Shaping a nanobody against 2-aminomuconate deaminase

The surface that this nanobody covered on bacterial 2-aminomuconate deaminase had three parts: a loop near the start of the enzyme's chain, a helical stretch carrying both hydrophobic and charged side chains, and the loop that followed it. None of the nanobodies described here was ever made or assayed, so all their structures and binding effects are predictions.

Target sequence: MTAADIQIYNPDALGAPLGQYTHVTRVKASEFLFIAGMLSADPDGNVVGERDFDAQCTQVFANLHAALRSADADWSNVVQFTTYMVHSQSIPEFMAYRLREFPKMFPDGKYPPNTLLLVDRLVQEPFLVEVQTIAAV

Starting nanobody: EVQLVESGGGLVQAGGSLRLSCAASGFTGEFIASYWYRQAPGKQRVVVASIDKDGDTYYSNSVKGRFTISRDNAKNTVYLQMNSLKPEDTAVYYCARLEWSGGRLYGHWGQGTQVTVSS

Predicted structure:
Amino acid sequence: MTAADIQIYNPDALGAPLGQYTHVTRVKASEFLFIAGMLSADPDGNVVGERDFDAQCTQVFANLHAALRSADADWSNVVQFTTYMVHSQSIPEFMAYRLREFPKMFPDGKYPPNTLLLVDRLVQEPFLVEVQTIAAV
Amino acid sequence: EVQLVESGGGLVQAGGSLRLSCAASGFTGEFIASYWYRQAPGKQRVVVASIDKDGDTYYSNSVKGRFTISRDNAKNTVYLQMNSLKPEDTAVYYCARLEWSGGRLYGHWGQGTQVTVSS
Repeated sequence: MTAADIQIYNPDALGAPLGQYTHVTRVKASEFLFIAGMLSADPDGNVVGERDFDAQCTQVFANLHAALRSADADWSNVVQFTTYMVHSQSIPEFMAYRLREFPKMFPDGKYPPNTLLLVDRLVQEPFLVEVQTIAAV
Repeated sequence: EVQLVESGGGLVQAGGSLRLSCAASGFTGEFIASYWYRQAPGKQRVVVASIDKDGDTYYSNSVKGRFTISRDNAKNTVYLQMNSLKPEDTAVYYCARLEWSGGRLYGHWGQGTQVTVSS
């Protein structure tokens, strides 16, 4: 289930992206999946990995993968991430998480664009990271 | 002043080996990761290997099993051992370094070193 035509593009004028993202993704697709921001919550709504940023990233991306799989999509269908975090000191931890884990999720090196923002807080105070995703099928 | 200086590039025959070095100086922040990128003529600059502060490494599929990234913290130097070189490995190789300092993420690039692999 990978019918969408997804092309990554890094214009010379912007310089090479340093890290696990790309500048632009050009897409031809028949359908798009707009996936709500995923938080580090289990199916009962409990916070997983309180005060543990890496564990929260793991749960967030596990939840996101479950959402993708429910629509017969996978990481290769992702066209954009938006990442919300609450502590600037978590930025290096997120970079380390992506360096370790994104090659497993995106083995061809086709990383989607990402926006990373700091916000005052997420919907519940123990959440440290939220990832909103768009995918194409 | 911060600097990344690549060395060790050159002309090598297919099947040969090269070791690239990336010497860092002037850096005062927290090391996050180092990368080797390459850019072949007419192509985009792409990552081929990386190593982070915890020692975790990544390799692109095109170099996995042939290239090895390593870091010598005492010398503040990152290496790329390139074995079983192929003509398609011909490119300018760039090191890059990501640091955290003063609440900001900083990326730095070296000037590049040419690797040419002949048949």

Residues are numbered sequentially along each chain, without an antibody numbering scheme. In the starting model, the binder's Tyr35, Tyr37, Ala96, Leu98 and Trp109 gathered around target Leu18 in the early loop. All three binding loops, CDR1, CDR2 and CDR3, met the helical stretch between target Ser88 and Pro103. Each round made one or two replacements in the best design so far, called the reference, and was judged against it.

Round 1 tried L105Y in CDR3, and the variant ranked lower. Binder Leu105 had rested against target Met95, but with tyrosine there the nanobody could not be placed with confidence. A longer, rigid ring with a polar tip may have fitted that hydrophobic spot less well than leucine did.

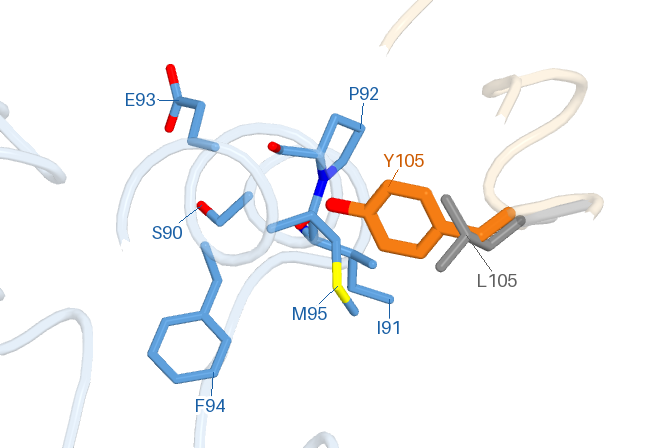
L105Y is laid onto the earlier design's pose near target Ile91 and Met95, with the old side chain gray, the new one orange and target residues blue. Throughout, dashed lines are the polar contacts of just the one model drawn; some don't hold up in repeat predictions, and the text doesn't count them.

In round 2, S50F + W100I was predicted to be deleterious. Ser50 in CDR2 had only grazed target Leu99, while Trp100 in CDR3 had covered target Ser88, Ile91 and Pro92. The variant yielded no reliable binding geometry. Crowding by the phenylalanine and loss of the broad tryptophan face were both plausible causes, and the starting design remained the reference.

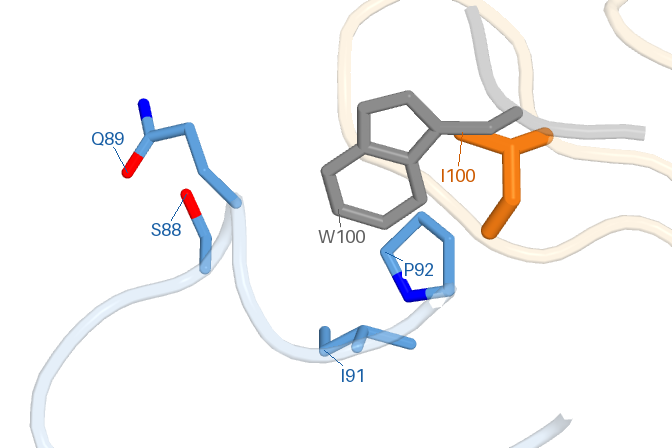
W100I is shown with target Ser88, Gln89, Ile91 and Pro92.

Round 3 brought A33G + D54Y, which came out ahead in the prediction and became the reference. Position 33 in CDR1 brushed target Leu99 as either alanine or glycine, and position 54 in CDR2 had no consistent target contact as either aspartate or tyrosine. The contacts did not explain the gain or show which replacement produced it.

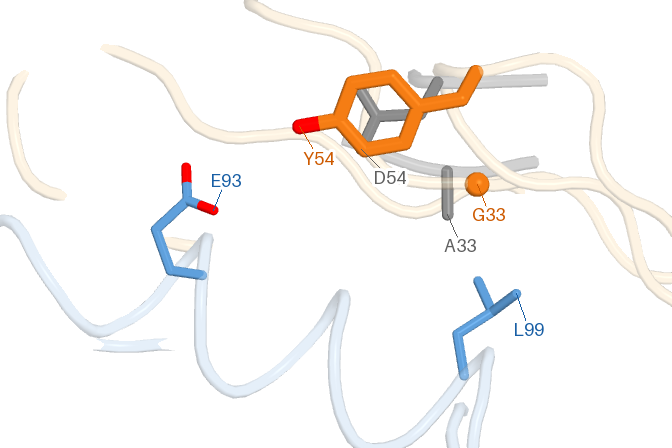
A33G + D54Y is shown with target Glu93 and Leu99.

With Y58F + G107D in round 4, predicted binding was much weaker. Tyr58 in CDR2 had lain against target Leu99, Arg100 and Pro103, and Gly107 in CDR3 had just reached target Leu18. The new complex was too uncertain to read contacts from. Phenylalanine removed only a hydroxyl, whereas aspartate added bulk and charge beside a hydrophobic leucine. That made G107D the likelier culprit on chemical grounds, though the pair could not establish it.

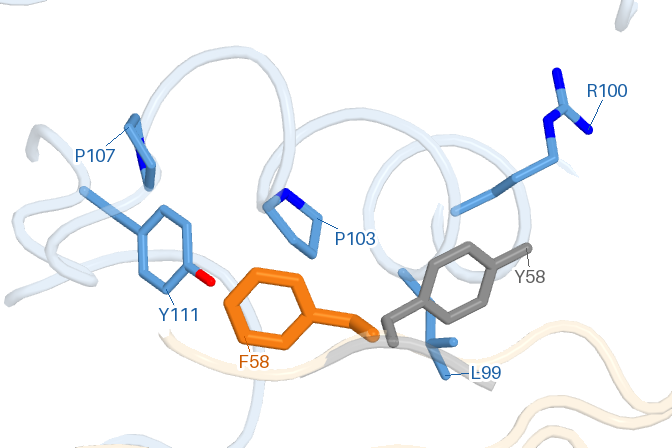
Y58F is overlaid on the earlier design's pose near target Leu99, Arg100 and Pro103.

Round 5 made Y58A, and predicted affinity increased. Alanine kept the contact with target Pro103 and gave up those with Leu99 and Arg100. Its CDR2 neighbors gained contacts: Ser50 formed a hydrogen bond to the backbone of target Leu99, Tyr54 formed one to target Glu93, and Asp56 settled against target Arg100. Farther away, binder Tyr37 stopped pressing on target Leu18. Removing the large ring may have let CDR2 as a whole sit better on the helical stretch. Y58A was carried forward.

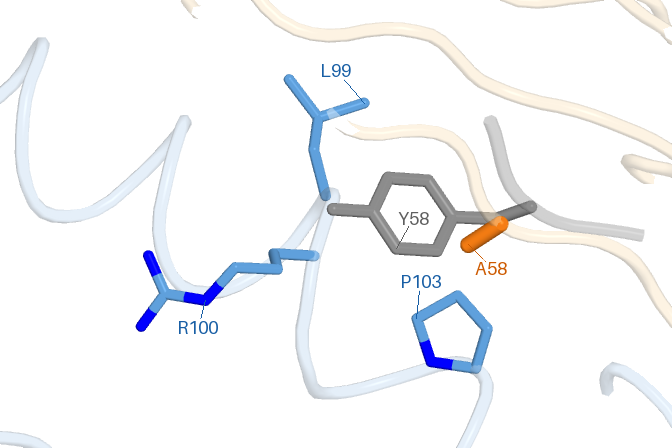
Y58A is shown with target Leu99, Arg100 and Pro103.

H108Y, in round 6, was predicted to be neutral. Histidine and tyrosine at this CDR3 position both made only glancing contact with target Leu18, so exchanging the rings apparently mattered little to the interface. The reference kept His108.

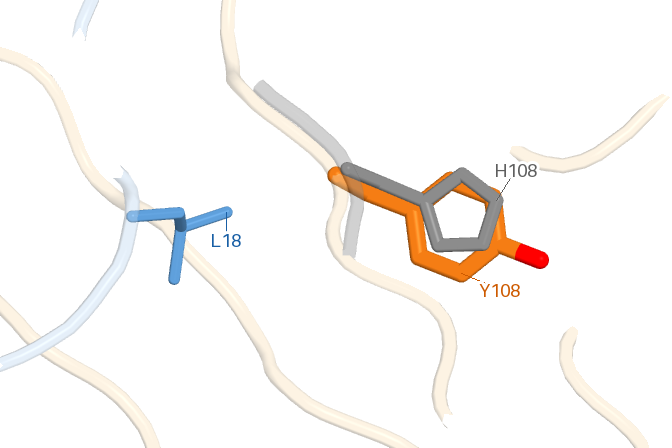
H108Y appears beside target Leu18.

Round 7 combined Y54W + L98H and came out behind in the prediction. Tryptophan at binder position 54 leaned on target Ala96 instead of hydrogen bonding to Glu93, and binder Lys53 lost its salt bridge to that same glutamate. In CDR3, Leu98 had contacted target Met95, whereas histidine contacted Leu18. Either the lost polar interactions or the more polar side chain among hydrophobic neighbors could have been responsible.

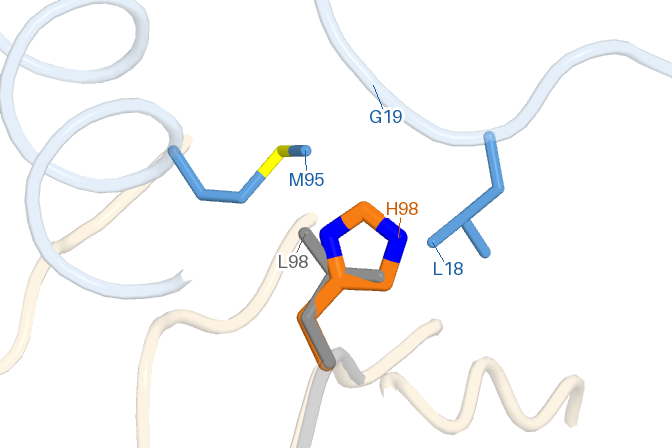
L98H is shown with target Leu18, Gly19 and Met95.

In round 8, D52I decreased predicted affinity. Asp52 in CDR2 had rested on target Leu99, and isoleucine reached target Ala96 and Arg100 as well, so wider contact did not mean a better design. One possibility was that a negative charge suited the neighborhood of target Arg100. Another was that the branched isoleucine fitted awkwardly against the helical surface.

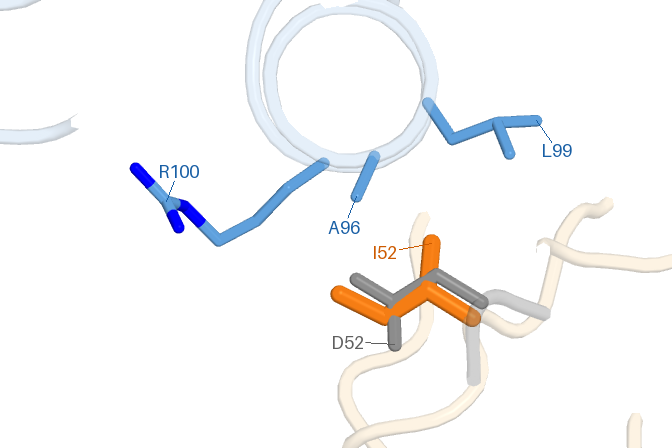
D52I is shown with target Ala96, Leu99 and Arg100.

Round 9 tested Y54W + G107L, which ranked far lower. Binder Trp54 only skimmed target Glu93, where tyrosine had made a hydrogen bond. Binder Leu107 pressed on target Leu18, which glycine had hardly reached. Meanwhile, binder Tyr35 lost its packing with target Leu18 and Gly19, and binder Tyr37 lost its hydrogen bond to the Gly19 backbone. This suggested that the added leucine had displaced the target loop from its tyrosine partners, although Y54W may have shared the blame.

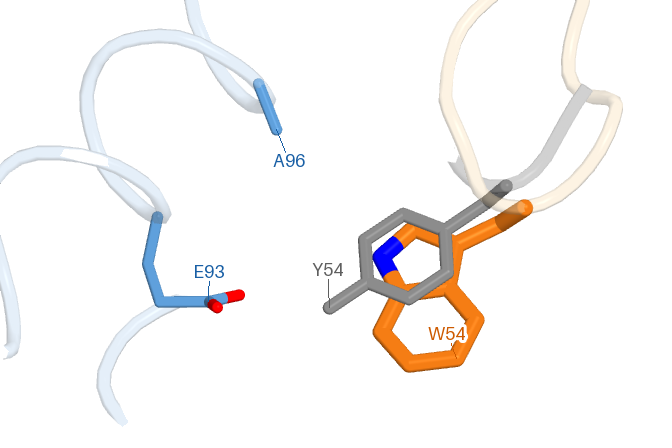
Y54W appears with target Glu93 and Ala96.

W100A, in round 10, was predicted to be strongly deleterious. The tryptophan had spanned target Ser88, Ile91 and Pro92, while alanine reached only Pro92. As a lone replacement, it showed how much the prediction depended on Trp100. A flat aromatic surface sits well against proline rings and aliphatic side chains, and a methyl group was presumably too small to do the same job.

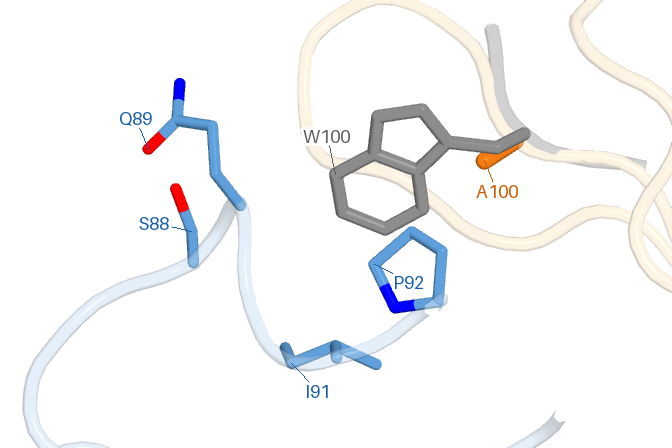
W100A is shown with target Ser88, Gln89, Ile91 and Pro92.

Round 11 tried H108F, and predicted binding was essentially unchanged. Like histidine and tyrosine before it, phenylalanine stayed at the fringe of target Leu18. The position seemed indifferent to the polarity of its ring, and His108 stayed.

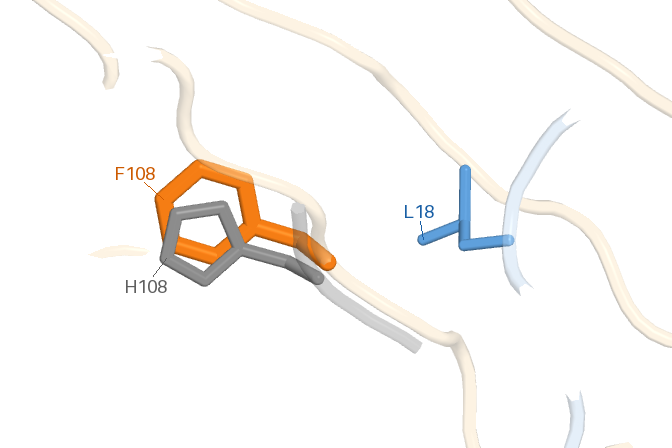
H108F appears beside target Leu18.

In round 12, Y35N + D52F came out far behind in the prediction. Tyr35 in CDR1 had bridged two parts of the target, touching Leu18 and Gly19 in the early loop and Leu99 in the helical stretch. Binder Asp52 had also met Leu99. No trustworthy arrangement emerged for the variant. Asparagine was probably too short to maintain the bridge, but a bulky ring at position 52 could also have interfered.

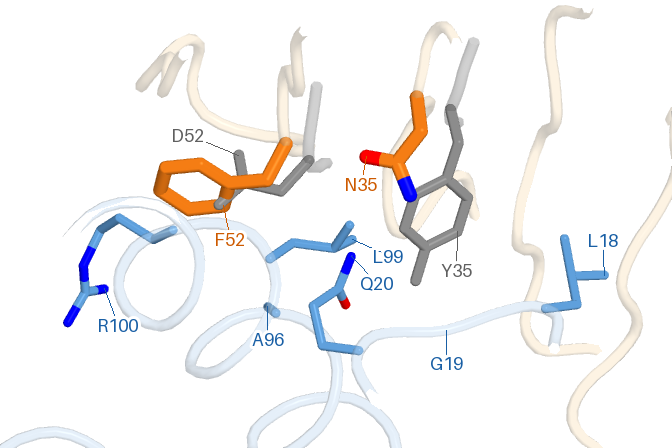
Y35N + D52F is shown with target Leu18, Gly19, Gln20, Ala96, Leu99 and Arg100.

Round 13 introduced G33R, and predicted affinity decreased sharply. Binder Gly33 had been in faint contact with target Leu99, and with arginine the nanobody's placement became uncertain. Alanine and glycine had both been accommodated here, so there was probably too little room for a long, charged side chain. The target's own Arg98 and Arg100 may have made a positive charge less welcome still.

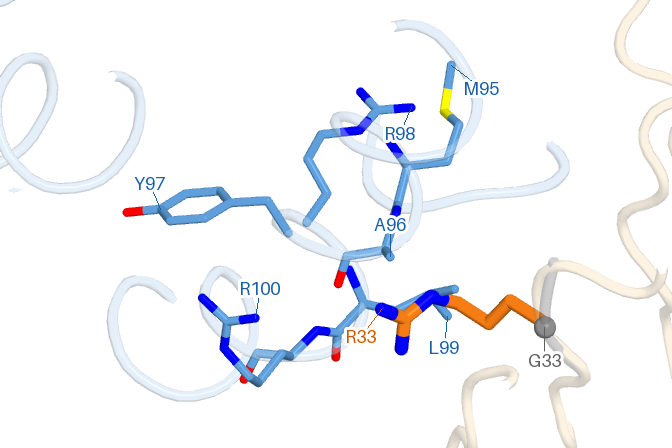
G33R is laid onto the earlier design's pose near target Met95, Ala96, Arg98, Leu99 and Arg100.

S34M + A58Y, in round 14, ranked lower. In CDR1, methionine lost the slight contact that Ser34 had with target Leu99. The restored Tyr58 again reached target Leu99 and Arg100 as well as Pro103, and binder Tyr37 regained target Leu18. However, binder Ser50 lost its hydrogen bond to the Leu99 backbone, and binder Asp56 left Arg100. This largely reversed round 5, supporting the idea that the ring hindered its neighbors, though S34M may have contributed.

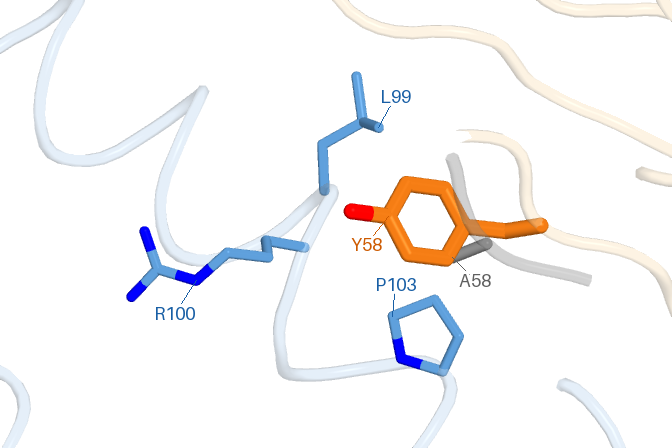
A58Y is shown with target Leu99, Arg100 and Pro103.

Round 15 made Y59M + R104E, which was predicted to be beneficial, and both replacements entered the reference. Tyr59 in CDR2 had lightly brushed target Pro103, while methionine made no lasting contact. Position 104 in CDR3 had no steady target partner with either charge. Direct contacts therefore offered no explanation, and neither replacement could be credited alone.

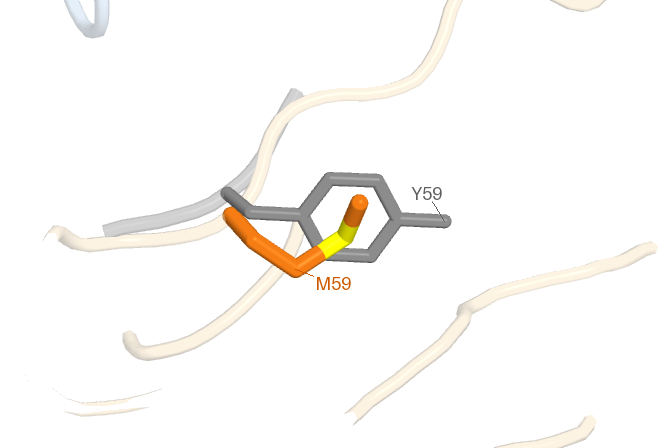
Y59M is shown with no target residue close enough to be drawn.

With G107A in round 16, predicted binding was far weaker. Alanine sat against target Leu18, which glycine had scarcely touched, so a single added methyl group was enough for a large penalty. The aspartate and leucine variants had also fared very badly, though each carried a second replacement. Glycine probably left necessary space for Leu18, or allowed a backbone shape that other residues adopt poorly.

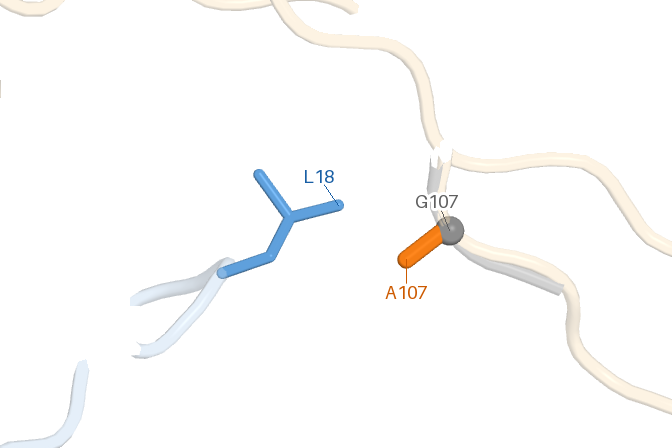
G107A appears beside target Leu18.

Round 17 tried E99D, which ranked about level with the reference and was not kept. Neither glutamate nor aspartate at this CDR3 position held a contact with the target. Shortening the side chain while keeping its charge apparently left the interface undisturbed.

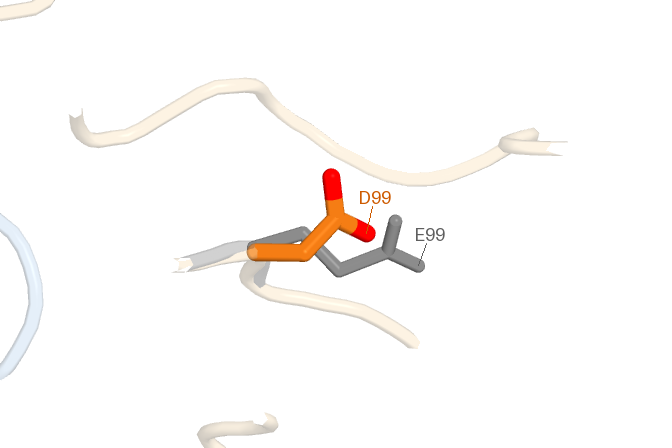
E99D is shown with no target residue near enough to appear.

In round 18, L98K came out behind in the prediction. Binder Leu98 had touched both target Leu18 and Met95. Lysine kept the Leu18 contact and added a hydrogen bond to its backbone, but it lost Met95 and brought a positive charge close to target Arg98. Binder Ser50 also lost its hydrogen bond to target Leu99. The repulsion and lost contacts seemed to outweigh the new bond.

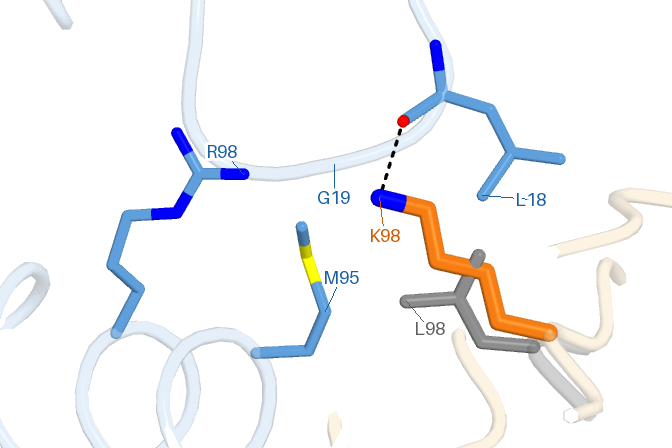
L98K is shown with target Leu18, Gly19, Met95 and Arg98.

The best design overall was the reference from round 15, carrying A33G + D54Y + Y58A + Y59M + R104E. It ranked far higher than the starting nanobody, and its interface was predicted with confidence.

Final nanobody: EVQLVESGGGLVQAGGSLRLSCAASGFTGEFIGSYWYRQAPGKQRVVVASIDKYGDTAMSNSVKGRFTISRDNAKNTVYLQMNSLKPEDTAVYYCARLEWSGGELYGHWGQGTQVTVSS

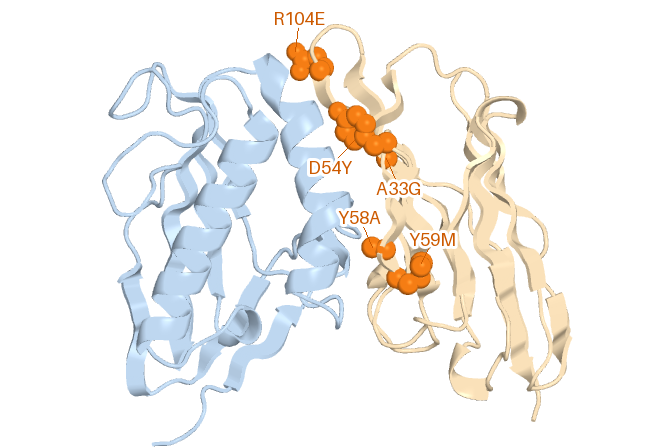
The whole final complex is shown with the target pale blue, the binder pale orange and the side chains that differ from the start as orange spheres.

On this target, the predictions favored a binder that surrounded target Leu18 without crowding it. The binder's Tyr35, Ala96, Leu98 and Trp109 supplied the packing, while position 107 did best as glycine. Hydrogen bonds held the same target loop, from binder Tyr35 to Gln20 and from framework Tyr37 to the backbone of Pro17 and Gly19. Along the helical stretch, the preferred side chains were a broad aromatic at binder position 100, over target Ile91 and Pro92, and leucines at 98 and 105, against target Met95.

In CDR2, the predictions favored a small residue at 58 and aspartate over isoleucine at 52. The best design also had Ser50 bonded to the backbone of target Leu99, with Lys53 and Tyr54 as polar partners for target Glu93. Binder positions 99 and 108 tolerated the similar residues tried. The changes predicted to be worth avoiding were adding a side chain at 107, placing a long, charged one at 33, shrinking Trp100, and bringing positive charge near target Arg98. Several lower-ranked variants gained a contact, so a new interaction was best judged by what the rest of the modelled interface gave up for it.